Engineer: The target is a DUF982 domain-containing protein from Neorhizobium.
Target sequence: MPWKRVPAYIAGVQWGTPVAVRIGYGSPKMIENAADGLEFLERRWPPERDKQYQAAKQACEGALFHSRSSSVAREAFIAAAIEAYVLA
Starting antibody Fv, VH then VL: VH: QVQLVQSGGGVVQPGRSLKLSCLASGYTFTKSHMNWVKQRPGRGLEWIGRIIPYFGSTHYNQDFKDRFTISRDKSKNTLYLQMNSLRPEDTAVYYCARRSPGLRFDWGQGTLVTVSS VL: DIQMTQSPSTLSASVGDRVTITCKASENIKYGPSWYQQKPGKAPKLLIYGASNLQTGVPSRFSGSGSGTDFTLTISSLQPDDFATYYCGQHSRRSSTFGQGTKVEVK

Co-folded model of the target and the binder:
């Protein structure tokens, strides 16, 4: 079982404004950083995983390894959420 | 509240072109998928296609792909349907529709297009 | 594309009747269809979304049920305002498709 929640010290920089996402009709989930974003992309994302999905994974990974900024990762995650229509 | 206000319909001759407009308000235009739907008089609803305004990317019902083009202007919060080489069977009410959260449509009021000599 | 097949195409009914309309999808619809009511000269009006969720402002005599590929709209006691045409629709990420409609008319 992979770890359930990445602690803040592992997750890196928090996004100033969380991104709300919703799969189906449930309550929105608030994504607050690149680590949580990557987890959501890998475990919860709809099966159709197109161009923006791949870019968001790369950007979130880059933010975790400090090769990209946290804000770039957040914007890539939003674009993927719009593409997949999971932005709440 | 979400509002979709349609315009651009009318009577046109066969072979001509027409561009329908749909002005959106009450939500962030670029963050929703937008759709066009055709309904011939006394007939059912026929999906034409959708656009993701953020990207401008489209997907069409194959029956419409060659003559109809969906576009938008992000600065005007406006969705368009360009209809070319119009035929009498294109006579219909055309709806724009927002795909809203919860996998449902918010509908515009409809625009009548009549193709007749 | 996911095909949506409604039955019946036309239904004659009286005020007070229980009305049942069915919609079958050609493949599994994970979150279920929406149901719309349309009267002549008007845009479709949302009744039910996600198979069974009643839209705000819609009378409780309307209900939806089903899962997978088989879905039902029920009007528990038909009222004069309910004579209309009804459509099921599915709204996937890439496309939307509708049933051909069911006209509910006065017996």
């Amino acid at each position: 079982m992979p770890w359930k929640r990445v602690p803040a010290y592992i997750a890196g920089v928090q996004w100033g404004t969380p991104v709300a996402v919703r799969i189906g009709y449930g309550s929105p989930k608030m994504i607050e950083n690149a680590a949580d974003g990557l987890e959501f992309l890998e475990r919860r994302w709809p099966p159709e995983r197109d161009k923006q999905y791949q870019a968001a994974k790369q950007a979130c990974e880059g933010a975790l390894f400090h090769s990209r900024s946290s804000s770039v990762a957040r914007e890539a995650f939003i674009a993927a959420a719009i593409e997949a229509y999971v932005l709440a | 509240q979400v509002q979709l206000v349609q315009s651009g319909g009318g009577v046109v001759q066969p072979g001509r072109s027409l561009k329908l407009s749909c002005l959106a308000s009450g939500y962030t235009f670029t963050k929703s998928h937008m759709n066009w739907v055709k309904q011939r008089p006394g007939r059912g609803l026929e999906w034409i296609g959708r656009i993701i305004p953020y990207f401008g990317s489209t997907h069409y019902n194959q029956d419409f792909k060659d003559r109809f083009t969906i576009s938008r202007d992000k600065s005007k919060n406006t969705l368009y349907l360009q209809m070319n080489s119009l035929r009498p069977e294109d006579t219909a009410v055309y709806y724009c529709a927002r795909r809203s959260p919860g996998l449902r449509f918010d509908w515009g009021q409809g625009t009548l297009v009549t193709v007749s000599s | 594309d996911i095909q949506m097949t409604q039955s019946p195409s036309t239904l004659s009914a009286s005020v007070g009747d229980r009305v049942t309309i069915t919609c079958k999808a050609s493949e599994n619809i994970k979150y279920g269809p929406s149901w719309y009511q349309q009267k002549p000269g008007k845009a479709p009006k949302l009744l039910i979304y996600g198979a069974s969720n009643l839209q705000t402002g819609v009378p409780s005599r309307f209900s939806g049920s089903g899962s997978g590929t088989d879905f039902t709209l029920t009007i528990s006691s038909l009222q004069p305002d309910d004579f209309a045409t009804y459509y099921c629709g599915q709204h996937s990420r890439r496309s939307s498709t509708f049933g051909q409609g069911t006209k509910v008319e006065v017996k």
Every statement about binding here is a prediction drawn from modelled structures, not a measurement.

Engineer: The first variant is VH H33K/VL R93E, counting residues in order along each chain. In the parent, H33 in CDR-H1 hydrogen-bonds to the target's I82 backbone and rests against Y85. R93 in CDR-L3 forms a salt bridge with the target's D50 and lies against E48 and A84. What happens?

Analyst: Computed binding goes far down, so the parent stays. The model can't place either new side chain with confidence. A likely reason is charge: E93 puts a negative group beside the target's acidic E48 and D50. How much K33 adds can't be separated.

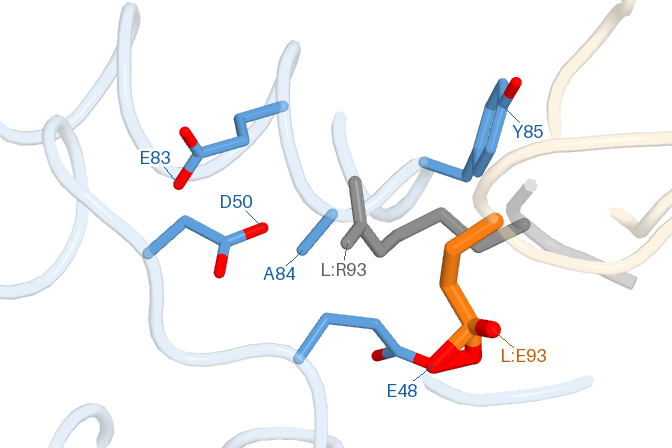
VL R93E with target residues E48, D50, E83, A84 and Y85; the old side chain is gray, the new one orange and the target blue. Throughout, dashed lines are the polar contacts of just the one model drawn; only those that persist from model to model count as bonds in the text.

Engineer: Next is VH G102A/VL Y31D. G102, in CDR-H3, makes a backbone hydrogen bond to the target's Y25. Y31, in CDR-L1, lies against I23, G24 and Y25. Does either swap matter?

Analyst: Computed binding stays about level, and the parent is kept. A102 now touches Y25 through packing instead of the backbone bond, while D31 gives up its aromatic contacts for a backbone hydrogen bond to Y25. Perhaps these exchanges roughly cancel, since Y25 is still engaged from both chains.

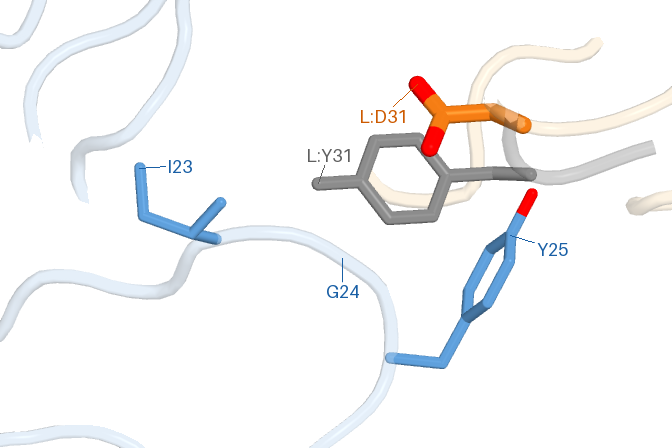
VL Y31D beside target residues I23, G24 and Y25.

Engineer: Now VH K31Y/VL R93Q. K31, in CDR-H1, sits against the target's L87. R93 is back to its salt bridge with D50 and its contacts with E48 and A84.

Analyst: Computed binding goes up, and this variant becomes the parent. Y31 reaches I82 as well as L87. Q93 hydrogen-bonds with D50 and with the backbone of E48, adds a bond from its own backbone to E48, and rests against E48, E83 and A84. One plausible reason is that an uncharged amide suits this mix of polar groups, though the two swaps came together and the credit can't be divided.

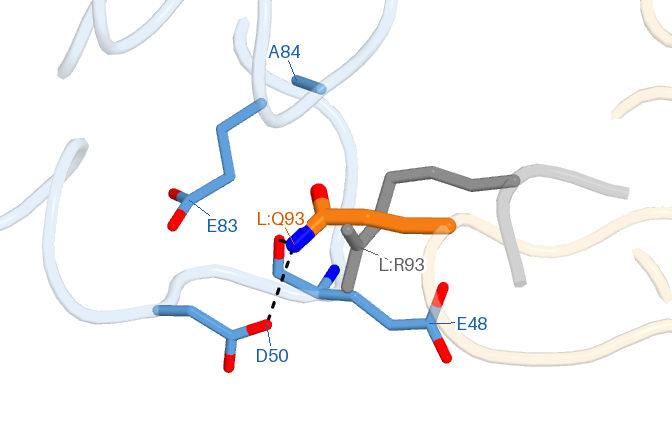
VL R93Q with target residues E48, D50, E83 and A84.

Engineer: On that parent, take VH Y54L/VL R94N. Y54, in CDR-H2, packs against the target's I82, and R94, in CDR-L3, has a salt bridge with D50.

Analyst: There is little change in computed binding, so neither swap is carried forward. L54 still covers I82. N94 trades the salt bridge for a hydrogen bond to D50 and also touches E48, while VH I52 picks up contact with E83. The replacements may be tolerated because each keeps the basic match: greasy against I82, polar against D50.

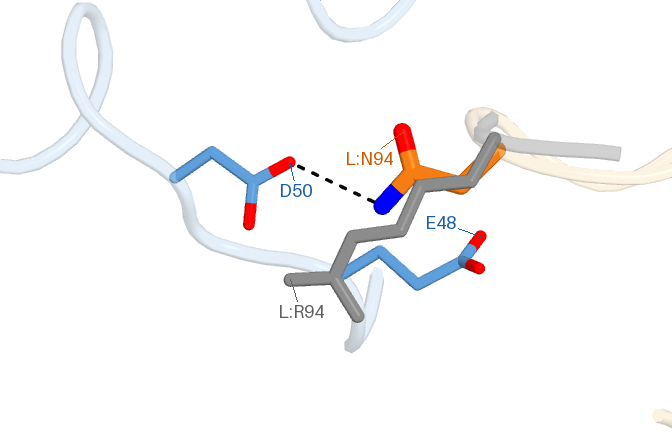
VL R94N facing target residues E48 and D50.

Engineer: What about VH Y31K/F55L? Y31 covers the target's I82 and L87. F55, in CDR-H2, nestles among Q52, A79, I82 and E83.

Analyst: Computed binding holds about where it was, and the parent remains. K31 keeps only L87, and L55 keeps Q52 and E83 but loses A79 and I82. Nearby, VH I52 gains E83 and VH Y54 gains A79, while VL Y31 lets go of I23. Those neighbours may make up for the smaller L55 side chain.

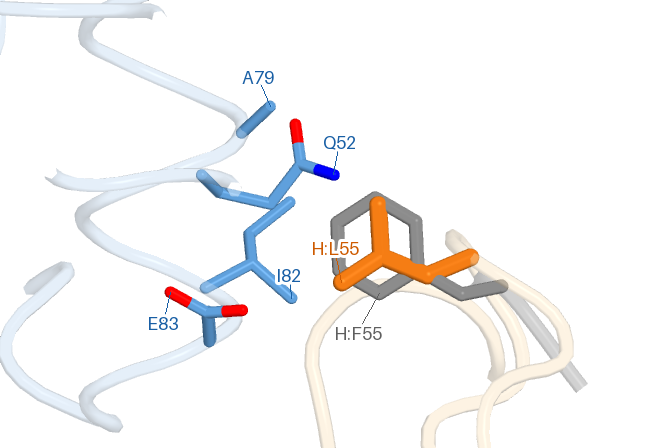
VH F55L among target residues Q52, A79, I82 and E83.

Engineer: Then VL Y31G/R94K. Y31 lies against the target's I23 and G24, and R94 holds its salt bridge with D50.

Analyst: No real movement in computed binding; the parent stands. G31 has no side chain to cover I23 and G24, but its backbone hydrogen-bonds to Y25. K94 keeps the salt bridge, as expected of another positive side chain, although VL Q93 loses its hydrogen bond to D50.

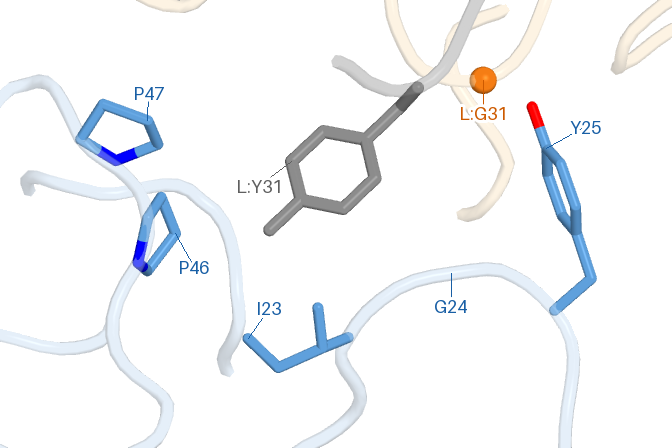
VL Y31G near target residues I23, G24, Y25, P46 and P47.

Engineer: Next, VH Y31K/P101R. Y31 has the same contacts with the target's I82 and L87. P101, in CDR-H3, only grazes R22 and Y85.

Analyst: Computed binding is again roughly unchanged, and the parent is kept. K31 retains L87 but not I82. R101 gains a backbone hydrogen bond to Y85, yet its positive charge sits close to the target's positive R22. That gain and that likely repulsion may offset each other.

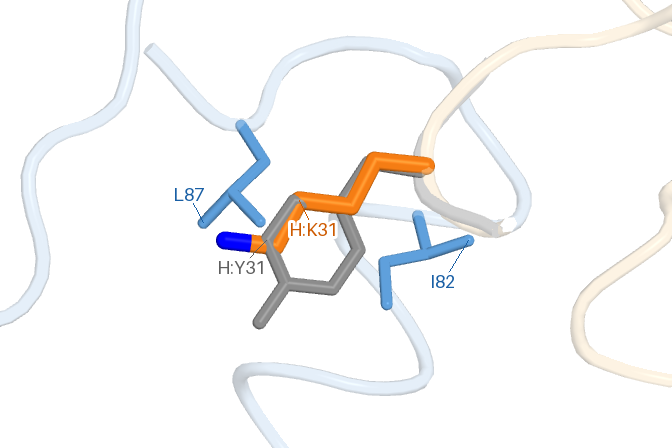
VH Y31K with target residues I82 and L87.

Engineer: Consider VH F55Y/VL Q93E. F55 fills the space by the target's Q52, A79, I82 and E83. Q93 has its hydrogen bonds with E48 and D50 and its contacts with E83 and A84.

Analyst: Computed binding goes far down, and the parent stays. Neither new residue gets a placement the model trusts. The likelier problem is E93, whose negative charge again faces E48 and D50, but the pair doesn't reveal whether the extra hydroxyl of Y55 also hurts.

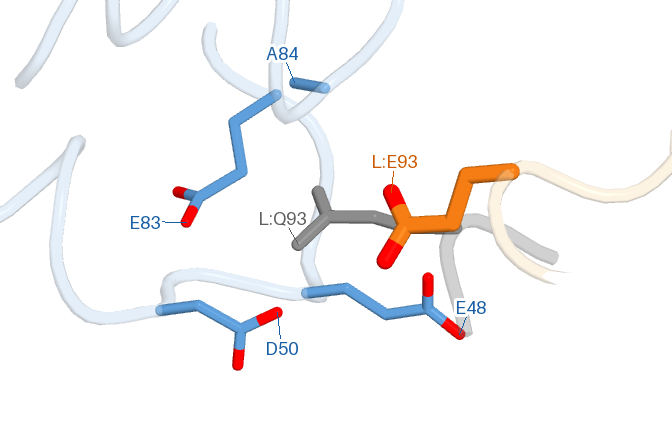
VL Q93E beside target residues E48, D50, E83 and A84.

Engineer: Now VH S32D/L103Q. S32, in CDR-H1, makes only slight contact with the target's Y85, and L103, in CDR-H3, has no steady contact with the target in this parent.

Analyst: Computed binding goes up, and the variant becomes the new parent. D32 hydrogen-bonds with Y85. Q103 merely grazes Y25, and VH Y31 loses L87. The new polar contact at Y85 is a reasonable explanation, but L103Q was changed alongside it, so its share is unknown.

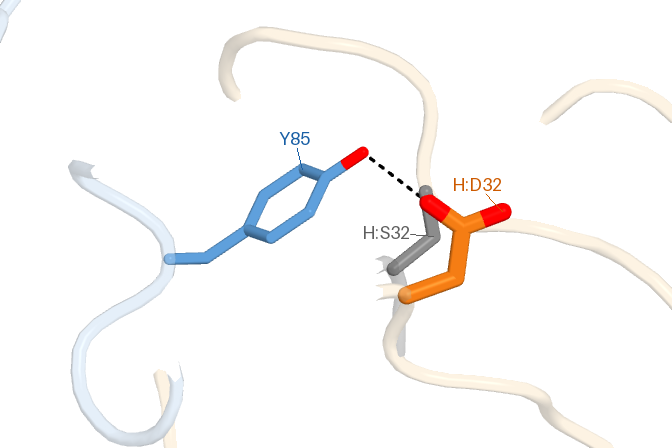
VH S32D next to target residue Y85.

Engineer: With that parent, VH R99A/VL Q93R. R99, in CDR-H3, packs against the target's Y85 and bonds to it through its backbone. Q93 has its hydrogen bonds around E48 and D50.

Analyst: A large drop: computed binding goes far down, and the parent is unchanged. A99 keeps both kinds of contact with Y85. R93 regains the salt bridge with D50 and bonds to the backbones of E48 and E83. Elsewhere, though, VH D32 loses its hydrogen bond to Y85, VH H33 loses the one to E83's backbone, and VL S92 loses the one to E48. VH R104 also comes near R22, a like-charge pairing. Those losses may outweigh the salt bridge, but neither swap can be blamed alone.

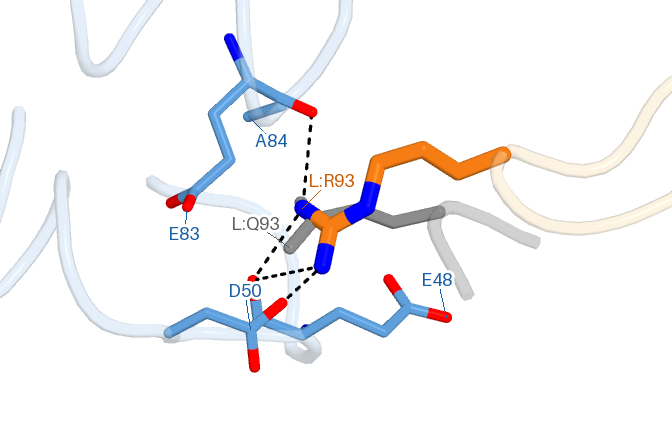
VL Q93R with target residues E48, D50, E83 and A84, in the variant that also carries VH R99A.

Engineer: VL Y31N/Q93R keeps R99 in place. Y31 covers the target's I23 and G24, and Q93 is as before.

Analyst: Computed binding goes down, and the parent holds its place. N31 shifts to Y25, touching it and bonding through its backbone. R93 has salt bridges with both E48 and D50, yet VH H33 again loses E83's backbone and VL S92 loses E48. The contacts don't fully explain the fall, since R93 looks well matched in charge.

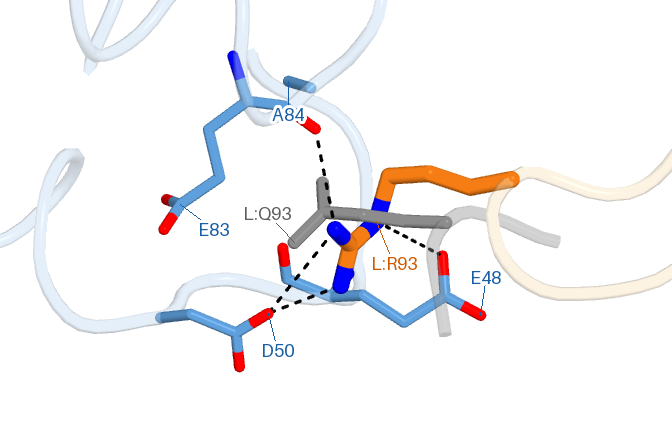
VL Q93R with target residues E48, D50, E83 and A84, in the variant that also carries VL Y31N.

Engineer: Another pair on the light chain: VL Y31R/R94K. Y31 rests on the target's I23 and G24. R94 touches E48 and has its salt bridge with D50.

Analyst: Computed binding goes down, so the parent remains. R31 keeps only a backbone hydrogen bond to Y25. K94 holds the salt bridge but drops E48, and VL Q93 loses its hydrogen bond to D50. Part of the cost may be that a long charged side chain replaces an aromatic one that covered I23 and G24.

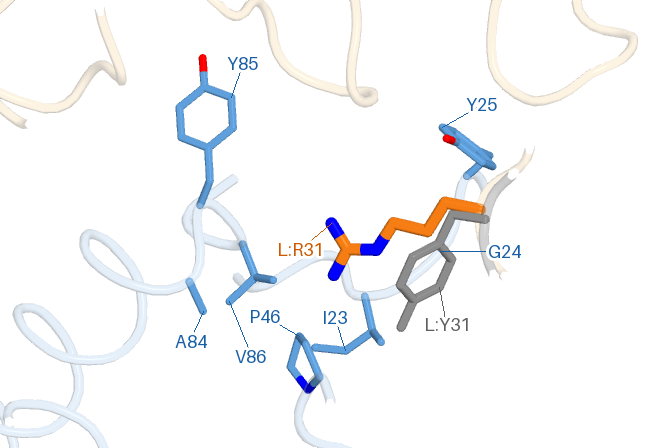
VL Y31R near target residues I23, G24, Y25, P46, A84, Y85 and V86.

Engineer: Next, VH H33I/VL N53Y. H33 hydrogen-bonds to the backbones of the target's I82 and E83 and lies against Y85. N53, in CDR-L2, makes slight contact with Y25.

Analyst: Computed binding goes far down, and the parent is retained. The model has no trustworthy placement for either residue. Isoleucine's side chain can't hydrogen-bond, so the loss of H33's polar contacts is a likely cause, with any effect of Y53 left unresolved.

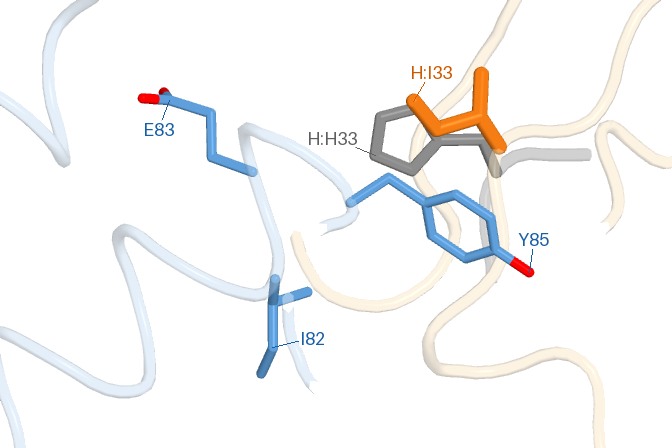
VH H33I with target residues I82, E83 and Y85.

Engineer: VH R99F/R104H changes CDR-H3 twice. R99 packs and backbone-bonds to the target's Y85, while R104 has no steady contact.

Analyst: Computed binding goes up, and this variant becomes the parent. Oddly, F99 only brushes Y85, and H104 still has no steady contact. VH D32 and S100 now pack against Y85 instead. The contacts don't say clearly why this helps, or which swap matters more.

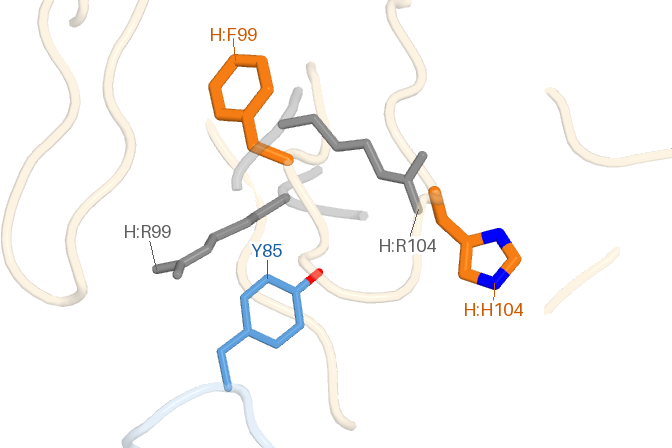
VH R99F and R104H with target residue Y85.

Engineer: Last, VH H33N/VL Q93E. H33 bonds to the backbones of the target's I82 and E83 and touches Y85. Q93 keeps its hydrogen bonds with E48 and D50.

Analyst: Computed binding goes far down, and the parent stands. The whole pose shifts. N33 still touches Y85 but makes neither backbone bond, and E93 ends up against Y85, away from E48 and D50. VH D32 and S100 lose Y85 too. Charge repulsion at E93 is a likely contributor, though N33 may share the blame.

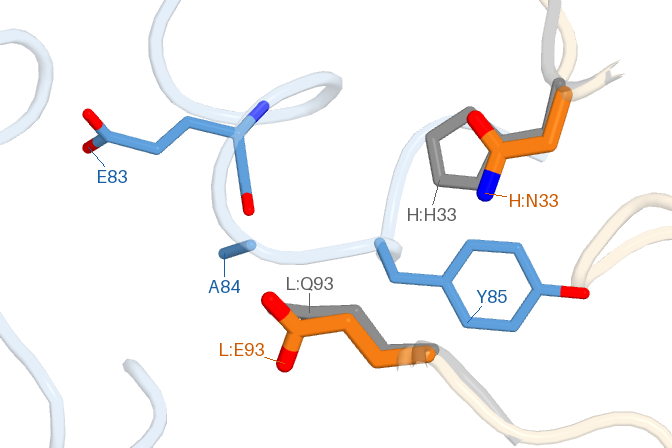
VL Q93E and VH H33N with target residues E83, A84 and Y85, the old binder laid onto the new pose.

Engineer: So which design finishes as the overall best?

Analyst: The parent from VH R99F/R104H, which also carries VH K31Y, S32D and L103Q and VL R93Q. Its computed binding is far above the starting design's, with moderate confidence in the modelled interface.
Final design, VH then VL: VH: QVQLVQSGGGVVQPGRSLKLSCLASGYTFTYDHMNWVKQRPGRGLEWIGRIIPYFGSTHYNQDFKDRFTISRDKSKNTLYLQMNSLRPEDTAVYYCARFSPGQHFDWGQGTLVTVSS VL: DIQMTQSPSTLSASVGDRVTITCKASENIKYGPSWYQQKPGKAPKLLIYGASNLQTGVPSRFSGSGSGTDFTLTISSLQPDDFATYYCGQHSQRSSTFGQGTKVEVK

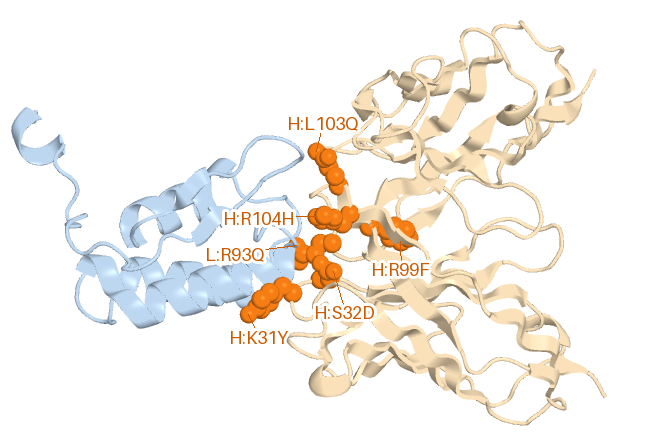
The whole final complex, with the target pale blue, the binder pale orange and the side chains that differ from the start as orange spheres.

Engineer: What does this target want from a binder?

Analyst: The predictions favor a neutral, hydrogen-bonding side chain at VL 93, beside the target's E48 and D50. Glutamine does best there. Glutamate falls far in every pairing tried, and arginine also trails, despite its salt bridges. At VL 94, a positive or polar residue that can reach D50 seems enough.

At VH 33, histidine is worth keeping: lysine, isoleucine and asparagine all come with large drops, though always alongside another swap. VH 32 favors an acid that can hydrogen-bond to Y85, with some doubt because L103Q came with it.

Around I82, the predictions favor greasy or aromatic cover from VH 54 and 55, and leucine is tolerated at each. Tyrosine at VH 31 is a reasonable choice, but lysine holds level there. VL 31 is forgiving of small swaps, while arginine looks risky. In CDR-H3, F99 and H104 are favored as a pair, for reasons the contacts leave open.

Above all, avoid negative charge at VL 93, and be wary of giving up H33's hydrogen bonds.